# Nanobody changes at the surface of PemK

The target is the growth inhibitor PemK from Arcobacteraceae.

Target sequence: MNILQYNIYTFNSENSEEMIYAVVLSPNEMNEVLKTVIVAPLCNQCDITPTTFLIDDITRVRLDQITTIEKINVDNYIAKINDSQIQKIKNTLDEMLIK

Starting nanobody, numbered sequentially like the target: QVQLQESGGGLVQAGGSLRLSCATSTHISSLKAVAWFRQAPGKEREFVAVLTNILSVTDYANSVKNRFTISRDNAKNTVYLQMNSLKPEDTAVYYCAARNYYPRSYSEETFKNWGQGTQVTVSS

Backbone model:
Amino acid sequence: MNILQYNIYTFNSENSEEMIYAVVLSPNEMNEVLKTVIVAPLCNQCDITPTTFLIDDITRVRLDQITTIEKINVDNYIAKINDSQIQKIKNTLDEMLIK
Amino acid sequence: QVQLQESGGGLVQAGGSLRLSCATSTHISSLKAVAWFRQAPGKEREFVAVLTNILSVTDYANSVKNRFTISRDNAKNTVYLQMNSLKPEDTAVYYCAARNYYPRSYSEETFKNWGQGTQVTVSS
Repeated sequence: MNILQYNIYTFNSENSEEMIYAVVLSPNEMNEVLKTVIVAPLCNQCDITPTTFLIDDITRVRLDQITTIEKINVDNYIAKINDSQIQKIKNTLDEMLIK
Repeated sequence: QVQLQESGGGLVQAGGSLRLSCATSTHISSLKAVAWFRQAPGKEREFVAVLTNILSVTDYANSVKNRFTISRDNAKNTVYLQMNSLKPEDTAVYYCAARNYYPRSYSEETFKNWGQGTQVTVSS
């Protein structure tokens, strides 16, 4: 499976009954060559903060919890986020990490 | 404990439609997946549909695909099962069930909270 930036996938976790939902942040050039991808996890119960915000009516992205996951753990493609959501992610990362 | 209450069952003729409701006692975002199962007399309970409360991802048993639609209304803390093009084979008690993690498997043993069920009867 090709793993693409700003697509949402499920990933296997240590808990075999639970899946991790995450949006891929790493660029496709890295995604093609490295064994890992950089992701931000999704949640439905975490607090809204300047770095954790809604991407739909219930789903939140946690940009303060960016992590790496091995590509072998990817399970399924779920969705692609829209341009408005991408721009909000970019703006937030710029404020958090680049300034 | 989360309490689940089904409603909307009844008698309907083949080809008809029903909408089942599953009301939850807590905010729906506290549940990570809500599913519908059904059990016909003398048969084991079987998976019908699931909605994950992240991106509203849905999945369906093959026997109901394109006829049934699972959805939610967050303001009402309610999950729905819209059942169209009903067949006598759809006759069963329908249960809603919930769990607090995102499912890899839709096996009934992975769901911790269950409603009491609502009867759906489809006559020919």

All structures and changes in binding described here are predicted, and none is measured.

## CDR1 and CDR2 beside target Asn44

What does p.Ser30Asn + p.Asn53Val do to the nanobody? Its Ser30 and Asn53 make backbone hydrogen bonds to target Gln45 and Asn44, respectively, and Asn53 also rests against target Ile58. Predicted binding is essentially unchanged, so the starting design remains the incumbent, the best so far. Asn30 keeps its bond, while Val53 retains only the Ile58 contact.

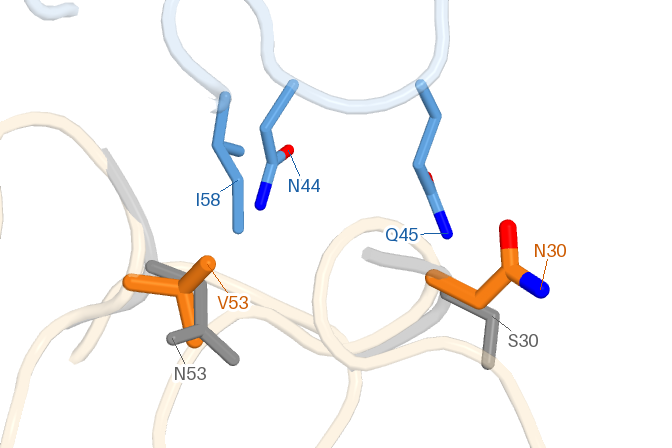
p.Ser30Asn + p.Asn53Val near Asn44, Gln45 and Ile58, with old side chains gray, new ones orange and target residues blue. Dashes in these pictures mark polar contacts in a single prediction; a bond that most other predictions lack is treated as absent in the text.

How does p.Ser29Asn + p.Asn53Leu compare? Both original residues touch target Ile58 and form backbone hydrogen bonds to Asn44. This mutant is predicted to bind better and becomes the incumbent. Both new residues keep the Asn44 bonds but lose Ile58, so the contacts do not explain the gain, and neither change can claim it alone.

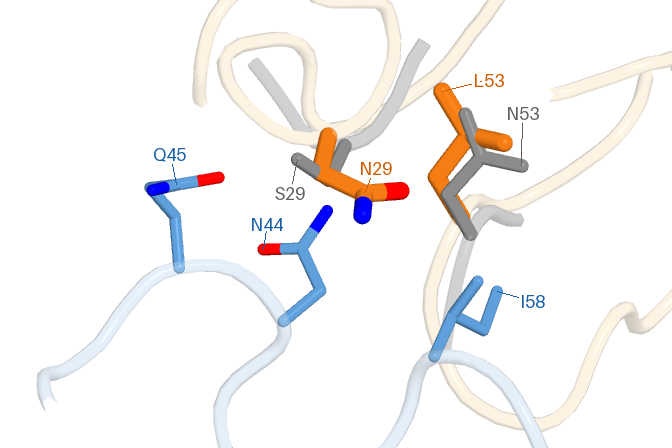
p.Ser29Asn + p.Asn53Leu beside target Asn44, Gln45 and Ile58.

## Around target Met19, Leu42 and Asn44

What follows from p.Arg104Tyr in CDR3? Arg104 hydrogen-bonds to target Asn12 and the backbone of Ser16, and lies against Met19. Predicted binding is sharply reduced, and the model finds no reliable placement for the nanobody. A rigid, neutral ring probably cannot replace arginine's reach and hydrogen-bond donors on this rather acidic surface.

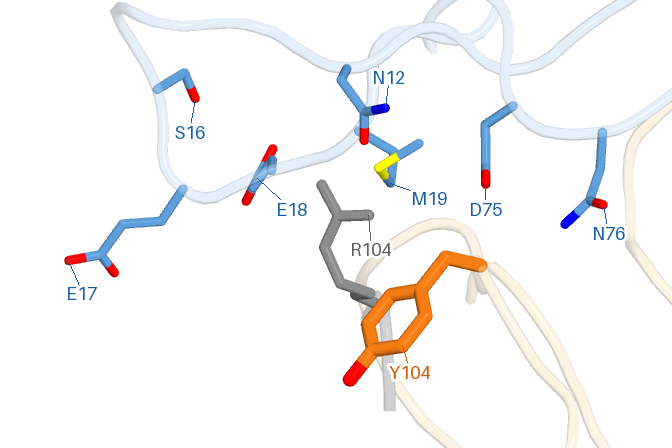
p.Arg104Tyr with target Asn12, Ser16, Met19 and Asp75.

And p.Leu55Phe in CDR2? Leu55 nestles against target Ile8, Leu42 and Thr59, with a backbone hydrogen bond to Thr59. The mutant is much less likely to bind, by the model, and has no settled position. Phenylalanine is hydrophobic too, so the site probably selects for size and shape as well.

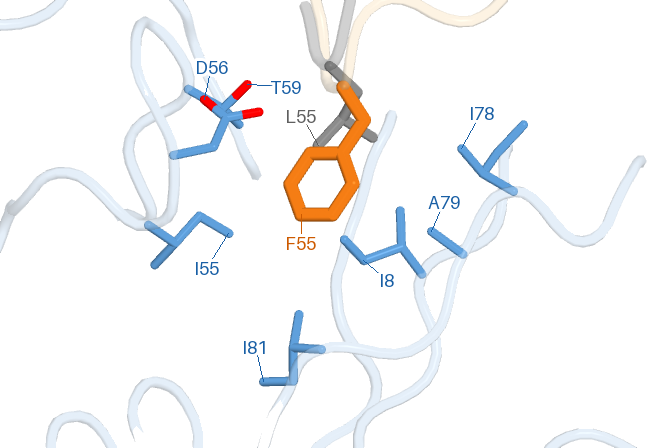
p.Leu55Phe among target Ile8, Ile55, Thr59 and Ile78.

How does CDR1 respond to p.Ser30Gly + p.Lys32Leu? Ser30 only grazes target Gln45 in the incumbent, while Lys32 hydrogen-bonds to Asn44. The pair is computed to be highly unfavorable, leaving the complex uncertain. Leucine's side chain cannot hydrogen-bond and glycine may loosen the loop, so either could be responsible.

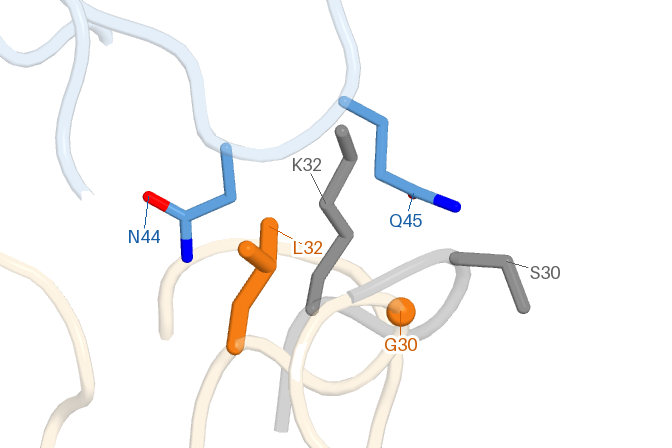
p.Ser30Gly + p.Lys32Leu next to target Asn44 and Gln45.

What about p.Leu53Thr? Leu53 makes a backbone hydrogen bond to target Asn44. The change is predicted to weaken binding greatly, and no dependable arrangement emerges. Threonine branches close to the backbone and might disturb the loop, but the similarly shaped valine is tolerated in the first mutant, so the cause is unclear.

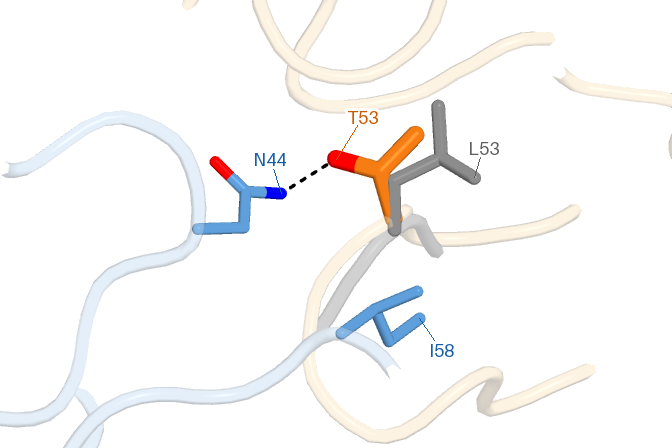
p.Leu53Thr near target Asn44 and Ile58.

What happens when p.Leu55Pro + p.Arg104Asn alters two loops at once? Leu55 contacts target Ile8, Leu42 and Thr59, and Arg104 contacts Asn12, Ser16 and Met19. The mutant is predicted to bind far worse and cannot be placed with confidence. Proline restricts the backbone and lacks its amide hydrogen, while asparagine is short and uncharged. Either could undo a set of contacts.

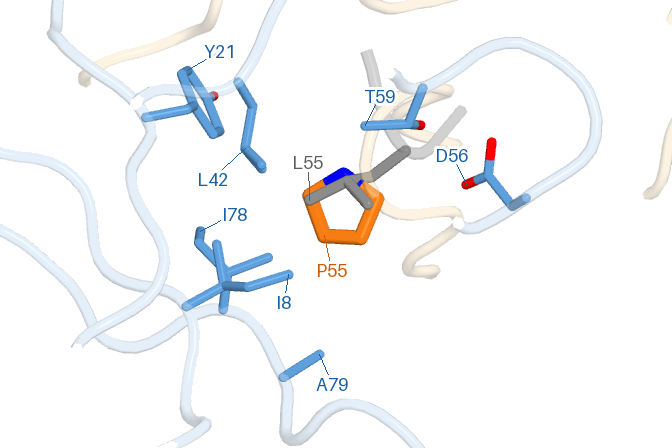
p.Leu55Pro with target Ile8, Tyr21, Leu42 and Thr59.

Where does p.Leu53Val lead on its own? It again replaces the leucine with a backbone bond to target Asn44. Predicted binding is greatly reduced, with no trustworthy model of the complex. Valine is tolerated here alongside Ser29 and Asn30, but the incumbent has Asn29 and Ser30. The needs of position 53 may therefore depend on CDR1, which contacts the same target residues.

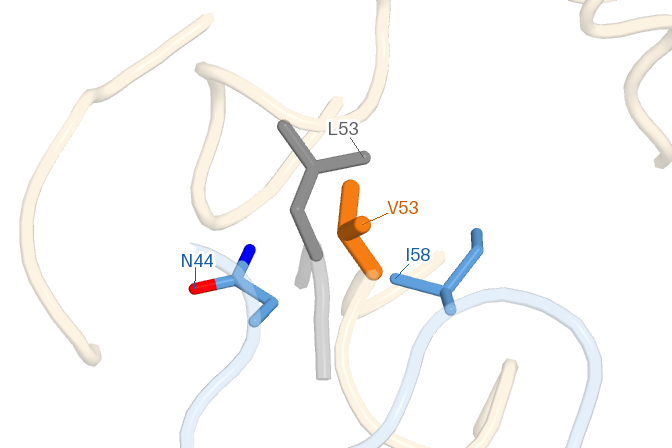
p.Leu53Val near target Asn44 and Ile58.

What comes of p.Leu55His + p.Tyr102Lys? Leu55 sits against target Ile8, Leu42 and Thr59. Tyr102 pairs backbone to backbone with target Met19, leans on Tyr21 and hydrogen-bonds to Asn44. The model makes binding much less likely and leaves the orientation unresolved. Both changes bring more polar groups to largely hydrophobic contacts, a plausible cost that this mutant cannot divide between them.

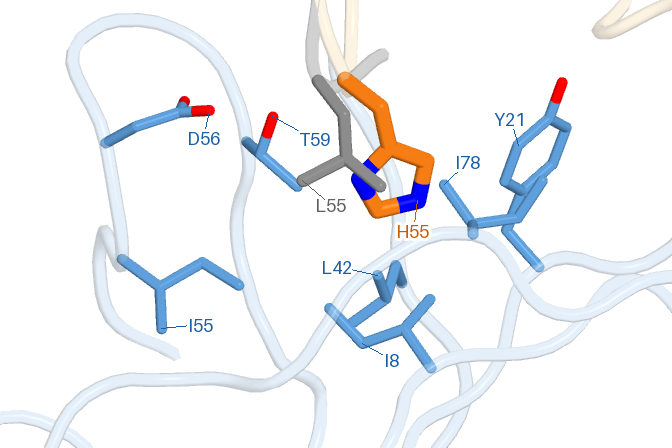
p.Leu55His, laid onto the earlier design's pose, with target Ile8, Tyr21, Leu42 and Thr59.

How does p.Lys32Tyr + p.Tyr101Gln fare? Lys32 hydrogen-bonds to target Asn44, while Tyr101 bonds to Glu17 and lies along Glu17 and Glu18. The combination is computed to be very unfavorable and yields no convincing complex. A ring at 32 may crowd Asn44, or glutamine may cover the glutamates too poorly. Both mutants lacking Lys32 do badly, though each carries a second change.

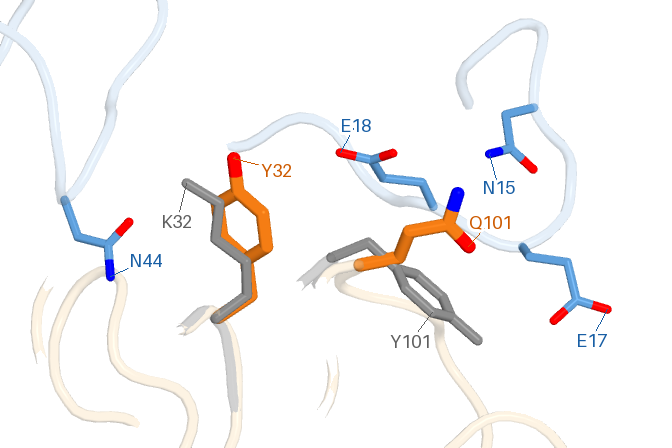
p.Lys32Tyr + p.Tyr101Gln, laid onto the earlier design's pose, with target Glu17, Glu18 and Asn44.

What is the effect of p.Ser30Ile + p.Ile54Leu? Ser30 just brushes target Gln45, whereas Ile54 fits against Tyr21, Leu42, Cys43 and Thr59. The mutant is predicted to bind worse and is set aside. Ile30 gains packing and a backbone bond with Gln45, Leu54 adds Asn44 to its partners, and Asn29 reaches Ile58. However, Leu53 loses its Asn44 bond and framework Arg72 loses contact with Ile58. The new contacts may come at the expense of the neighbors' fit.

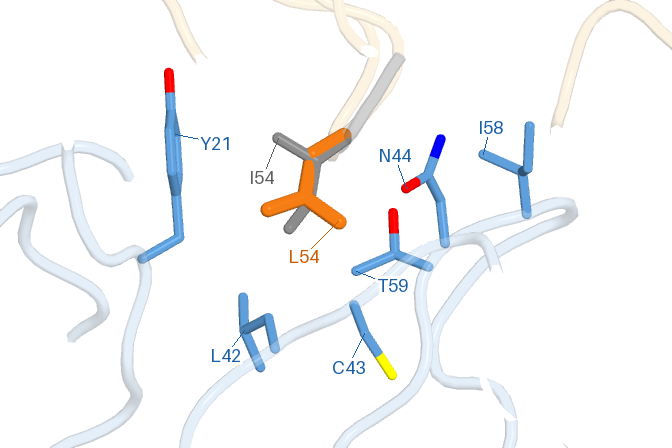
p.Ile54Leu among target Tyr21, Leu42, Cys43, Asn44 and Thr59.

## Target Tyr21 and Glu17

What does p.Tyr102Lys do alone? Tyr102 contacts target Met19, Tyr21 and Asn44. Predicted binding is severely reduced, and the model cannot settle on a complex. Lysine could in principle keep the backbone bond to Met19, so a charge beside Tyr21 is the likelier problem. This change could account for the earlier result with His55, leaving histidine's own effect unknown.

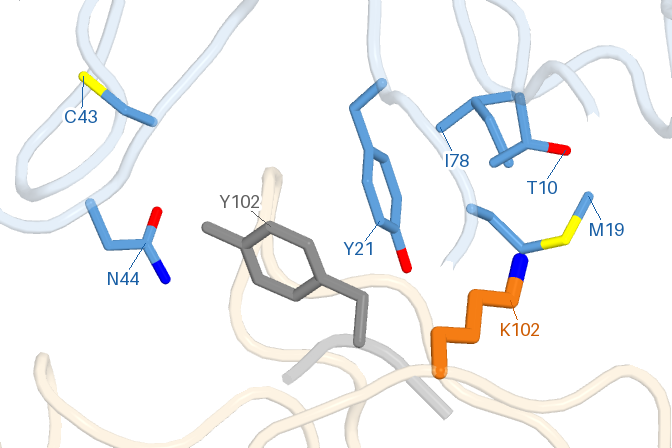
p.Tyr102Lys beside target Met19, Tyr21 and Asn44.

And p.Thr52Trp, on the CDR2 side of that same tyrosine? Thr52 rests against target Tyr21. The change is predicted to weaken binding substantially, with no reliable binding geometry. The space probably suits a small side chain and cannot hold an indole ring.

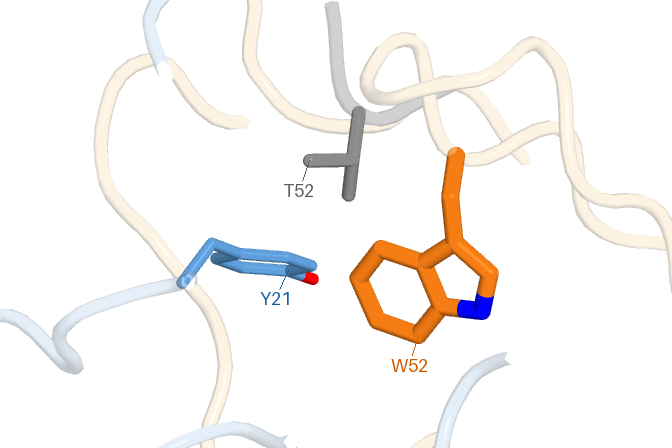
p.Thr52Trp beside target Tyr21.

What does p.Pro103Arg do in CDR3? Pro103 makes only glancing contact with target Glu17 and Met19. This mutant is predicted to bind far better and takes over as the incumbent. Arg103 lies along Glu17 and forms a salt bridge with it. Tyr101 gives up its packing there, while Arg104 gains a salt bridge to target Asp75. Complementary charge probably explains much of the gain, and removing proline may also let the loop adjust.

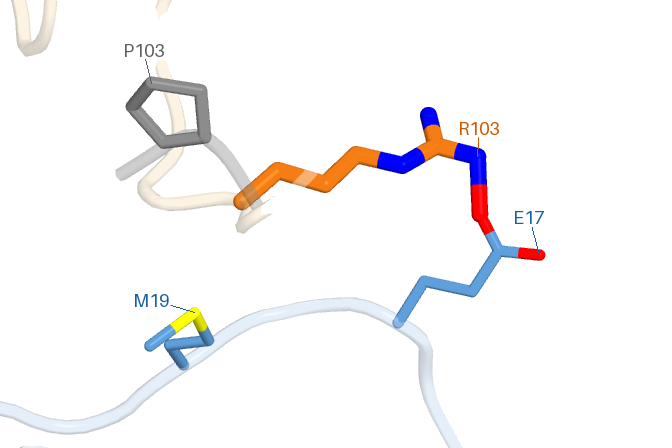
p.Pro103Arg with target Glu17 and Met19.

## Around target Ile58 and Ile78

How does p.Asn29Thr play out? In the current incumbent, Asn29 makes backbone hydrogen bonds to target Asn44 and Gln45 and touches Ile58. Predicted binding is improved, and the change is carried forward. Thr29 keeps the Asn44 bond and the Ile58 contact but drops the Gln45 bond. Its compact shape may suit the loop, although the contacts themselves show no reason for the gain.

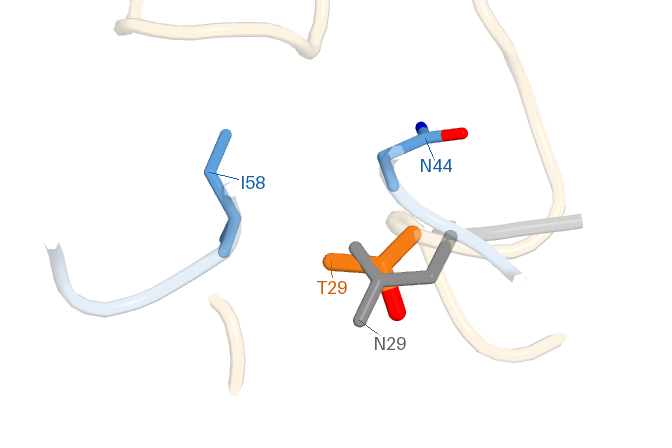
p.Asn29Thr beside target Asn44 and Ile58.

What results from p.Val57Leu + p.Tyr102Ile? Val57 scarcely reaches target Ile78. Tyr102 contacts Met19 and Tyr21, with hydrogen bonds to the Met19 backbone and to Asn44. The pair is predicted to strengthen binding, giving a new incumbent.

Leu57 now lies against Tyr21 and Ile78, and Ile102 keeps everything except the Asn44 bond. Lys32 bonds to Asn44, and both it and Thr29 pack there. Meanwhile, Ser30 loses a bond to target Gln45, Ile54 its contact with Thr59, and Asn74 a bond to target Asp57. Fuller hydrophobic coverage around Tyr21 may outweigh these losses, though the credit belongs to the pair. Position 102 appears not to require an aromatic ring.

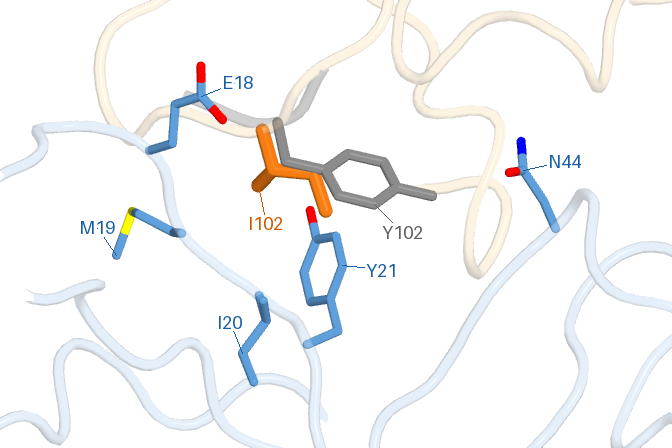
p.Tyr102Ile with target Met19, Tyr21 and Asn44.

What of p.Ser56Thr + p.Leu57Asp? Ser56 skims target Asp57 and Ile58, and Leu57 covers Tyr21 and Ile78. The mutant is less likely to bind, by the model, so the incumbent stands. Thr56 stays peripheral, and the nanobody's new Asp57 makes no lasting contact, although Leu55 picks up target Ile55. Trading a hydrophobic contact for a carboxylate near an acidic loop is the probable cost, but the two changes are not separated.

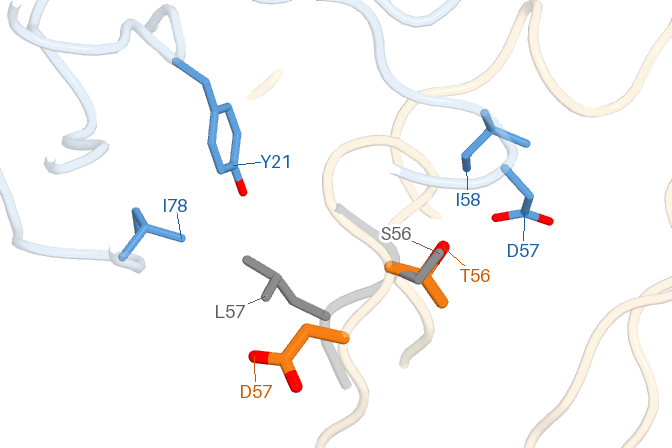
p.Ser56Thr + p.Leu57Asp near target Tyr21, Asp57, Ile58 and Ile78.

How does the interface take p.Thr29Val + p.Ser56Tyr? Thr29 has a backbone bond to target Asn44 and packs against Asn44 and Ile58, while Ser56 lightly touches Asp57 and Ile58. The pair is computed to be unfavorable and is not kept. Val29 retains the bond and the Ile58 contact but loses the Asn44 packing, and Tyr56 finds no consistent partner. Threonine's hydroxyl may suit polar Asn44 better than a methyl does, or the added ring may be to blame.

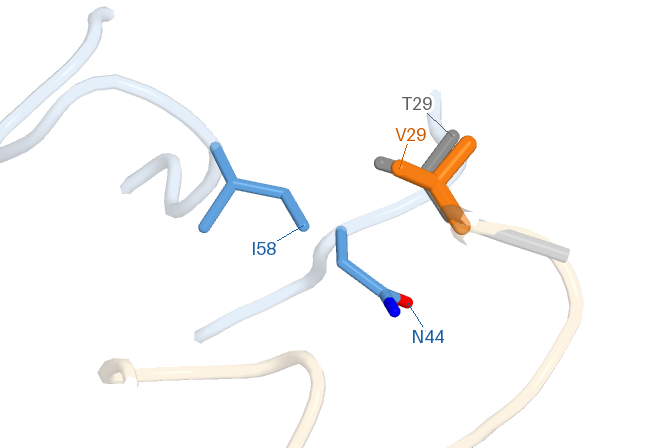
p.Thr29Val beside target Asn44 and Ile58.

What does p.Leu55Ser + p.Ile102Lys bring? Leu55 contacts target Ile8, Tyr21, Leu42 and Thr59, with a backbone bond to Thr59. Ile102 bonds to the Met19 backbone and lies on Met19 and Tyr21. The mutant is predicted to bind much worse, has no credible placement and is dropped. Serine probably leaves the leucine's space unfilled, but Lys102 is damaging alone in an earlier background and could suffice here.

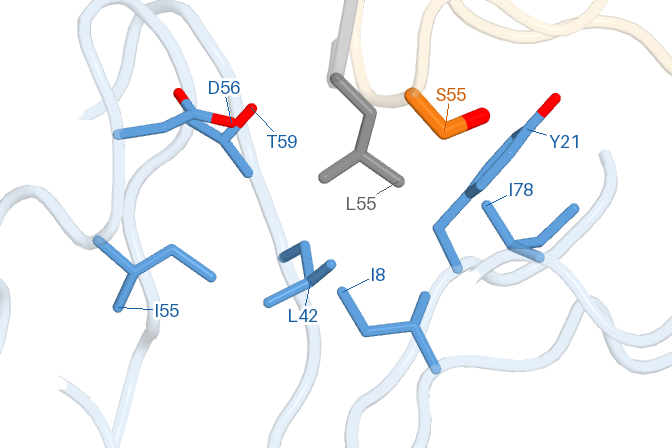
p.Leu55Ser among target Ile8, Tyr21, Leu42 and Thr59.

## The interface as a whole

The best design carries p.Ser29Thr + p.Asn53Leu + p.Val57Leu + p.Tyr102Ile + p.Pro103Arg. It is predicted to bind far better than the starting nanobody, and its interface is modelled with confidence.

Final sequence: QVQLQESGGGLVQAGGSLRLSCATSTHITSLKAVAWFRQAPGKEREFVAVLTLILSLTDYANSVKNRFTISRDNAKNTVYLQMNSLKPEDTAVYYCAARNYIRRSYSEETFKNWGQGTQVTVSS

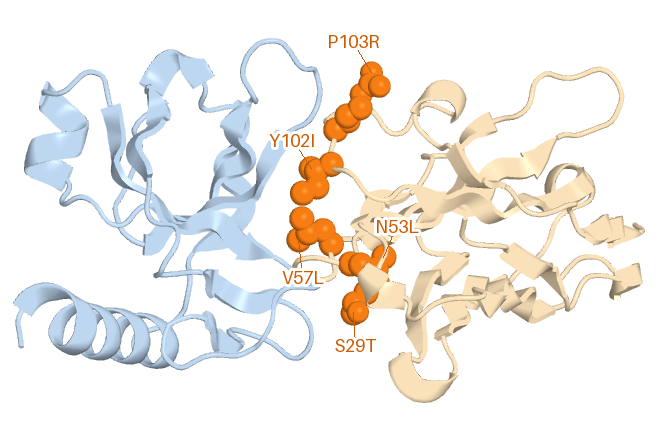
The final complex, with the target pale blue, the nanobody pale orange and side chains that differ from the start as orange spheres.

The predictions favor a closely fitted aliphatic center. Nanobody Ile54, Leu55, Leu57 and Ile102 surround target Tyr21 and between them cover Ile8, Met19, Leu42, Cys43 and Ile78. Backbone hydrogen bonds from Leu55 to Thr59 and from Ile102 to Met19 accompany this packing.

Around target Asn44, they favor backbone bonds from Thr29, Leu31 and Leu53, with Lys32 adding a hydrogen bond. At the acidic edges they favor positive charge: Arg103 pairs with target Glu17, Arg104 with Asp75 and framework Arg72 with Asp57, while Tyr101 rests on Glu18.

The predictions disfavor bulky rings at nanobody positions 52 and 55, lysine at 102, tyrosine at 104, and threonine or valine at 53 when tested alongside Asn29. On the weaker evidence of paired changes, they also argue against replacing Lys32 or putting an acid at 57. For this target, the model favors snug hydrophobic side chains in the middle and arginines that reach the surrounding carboxylates.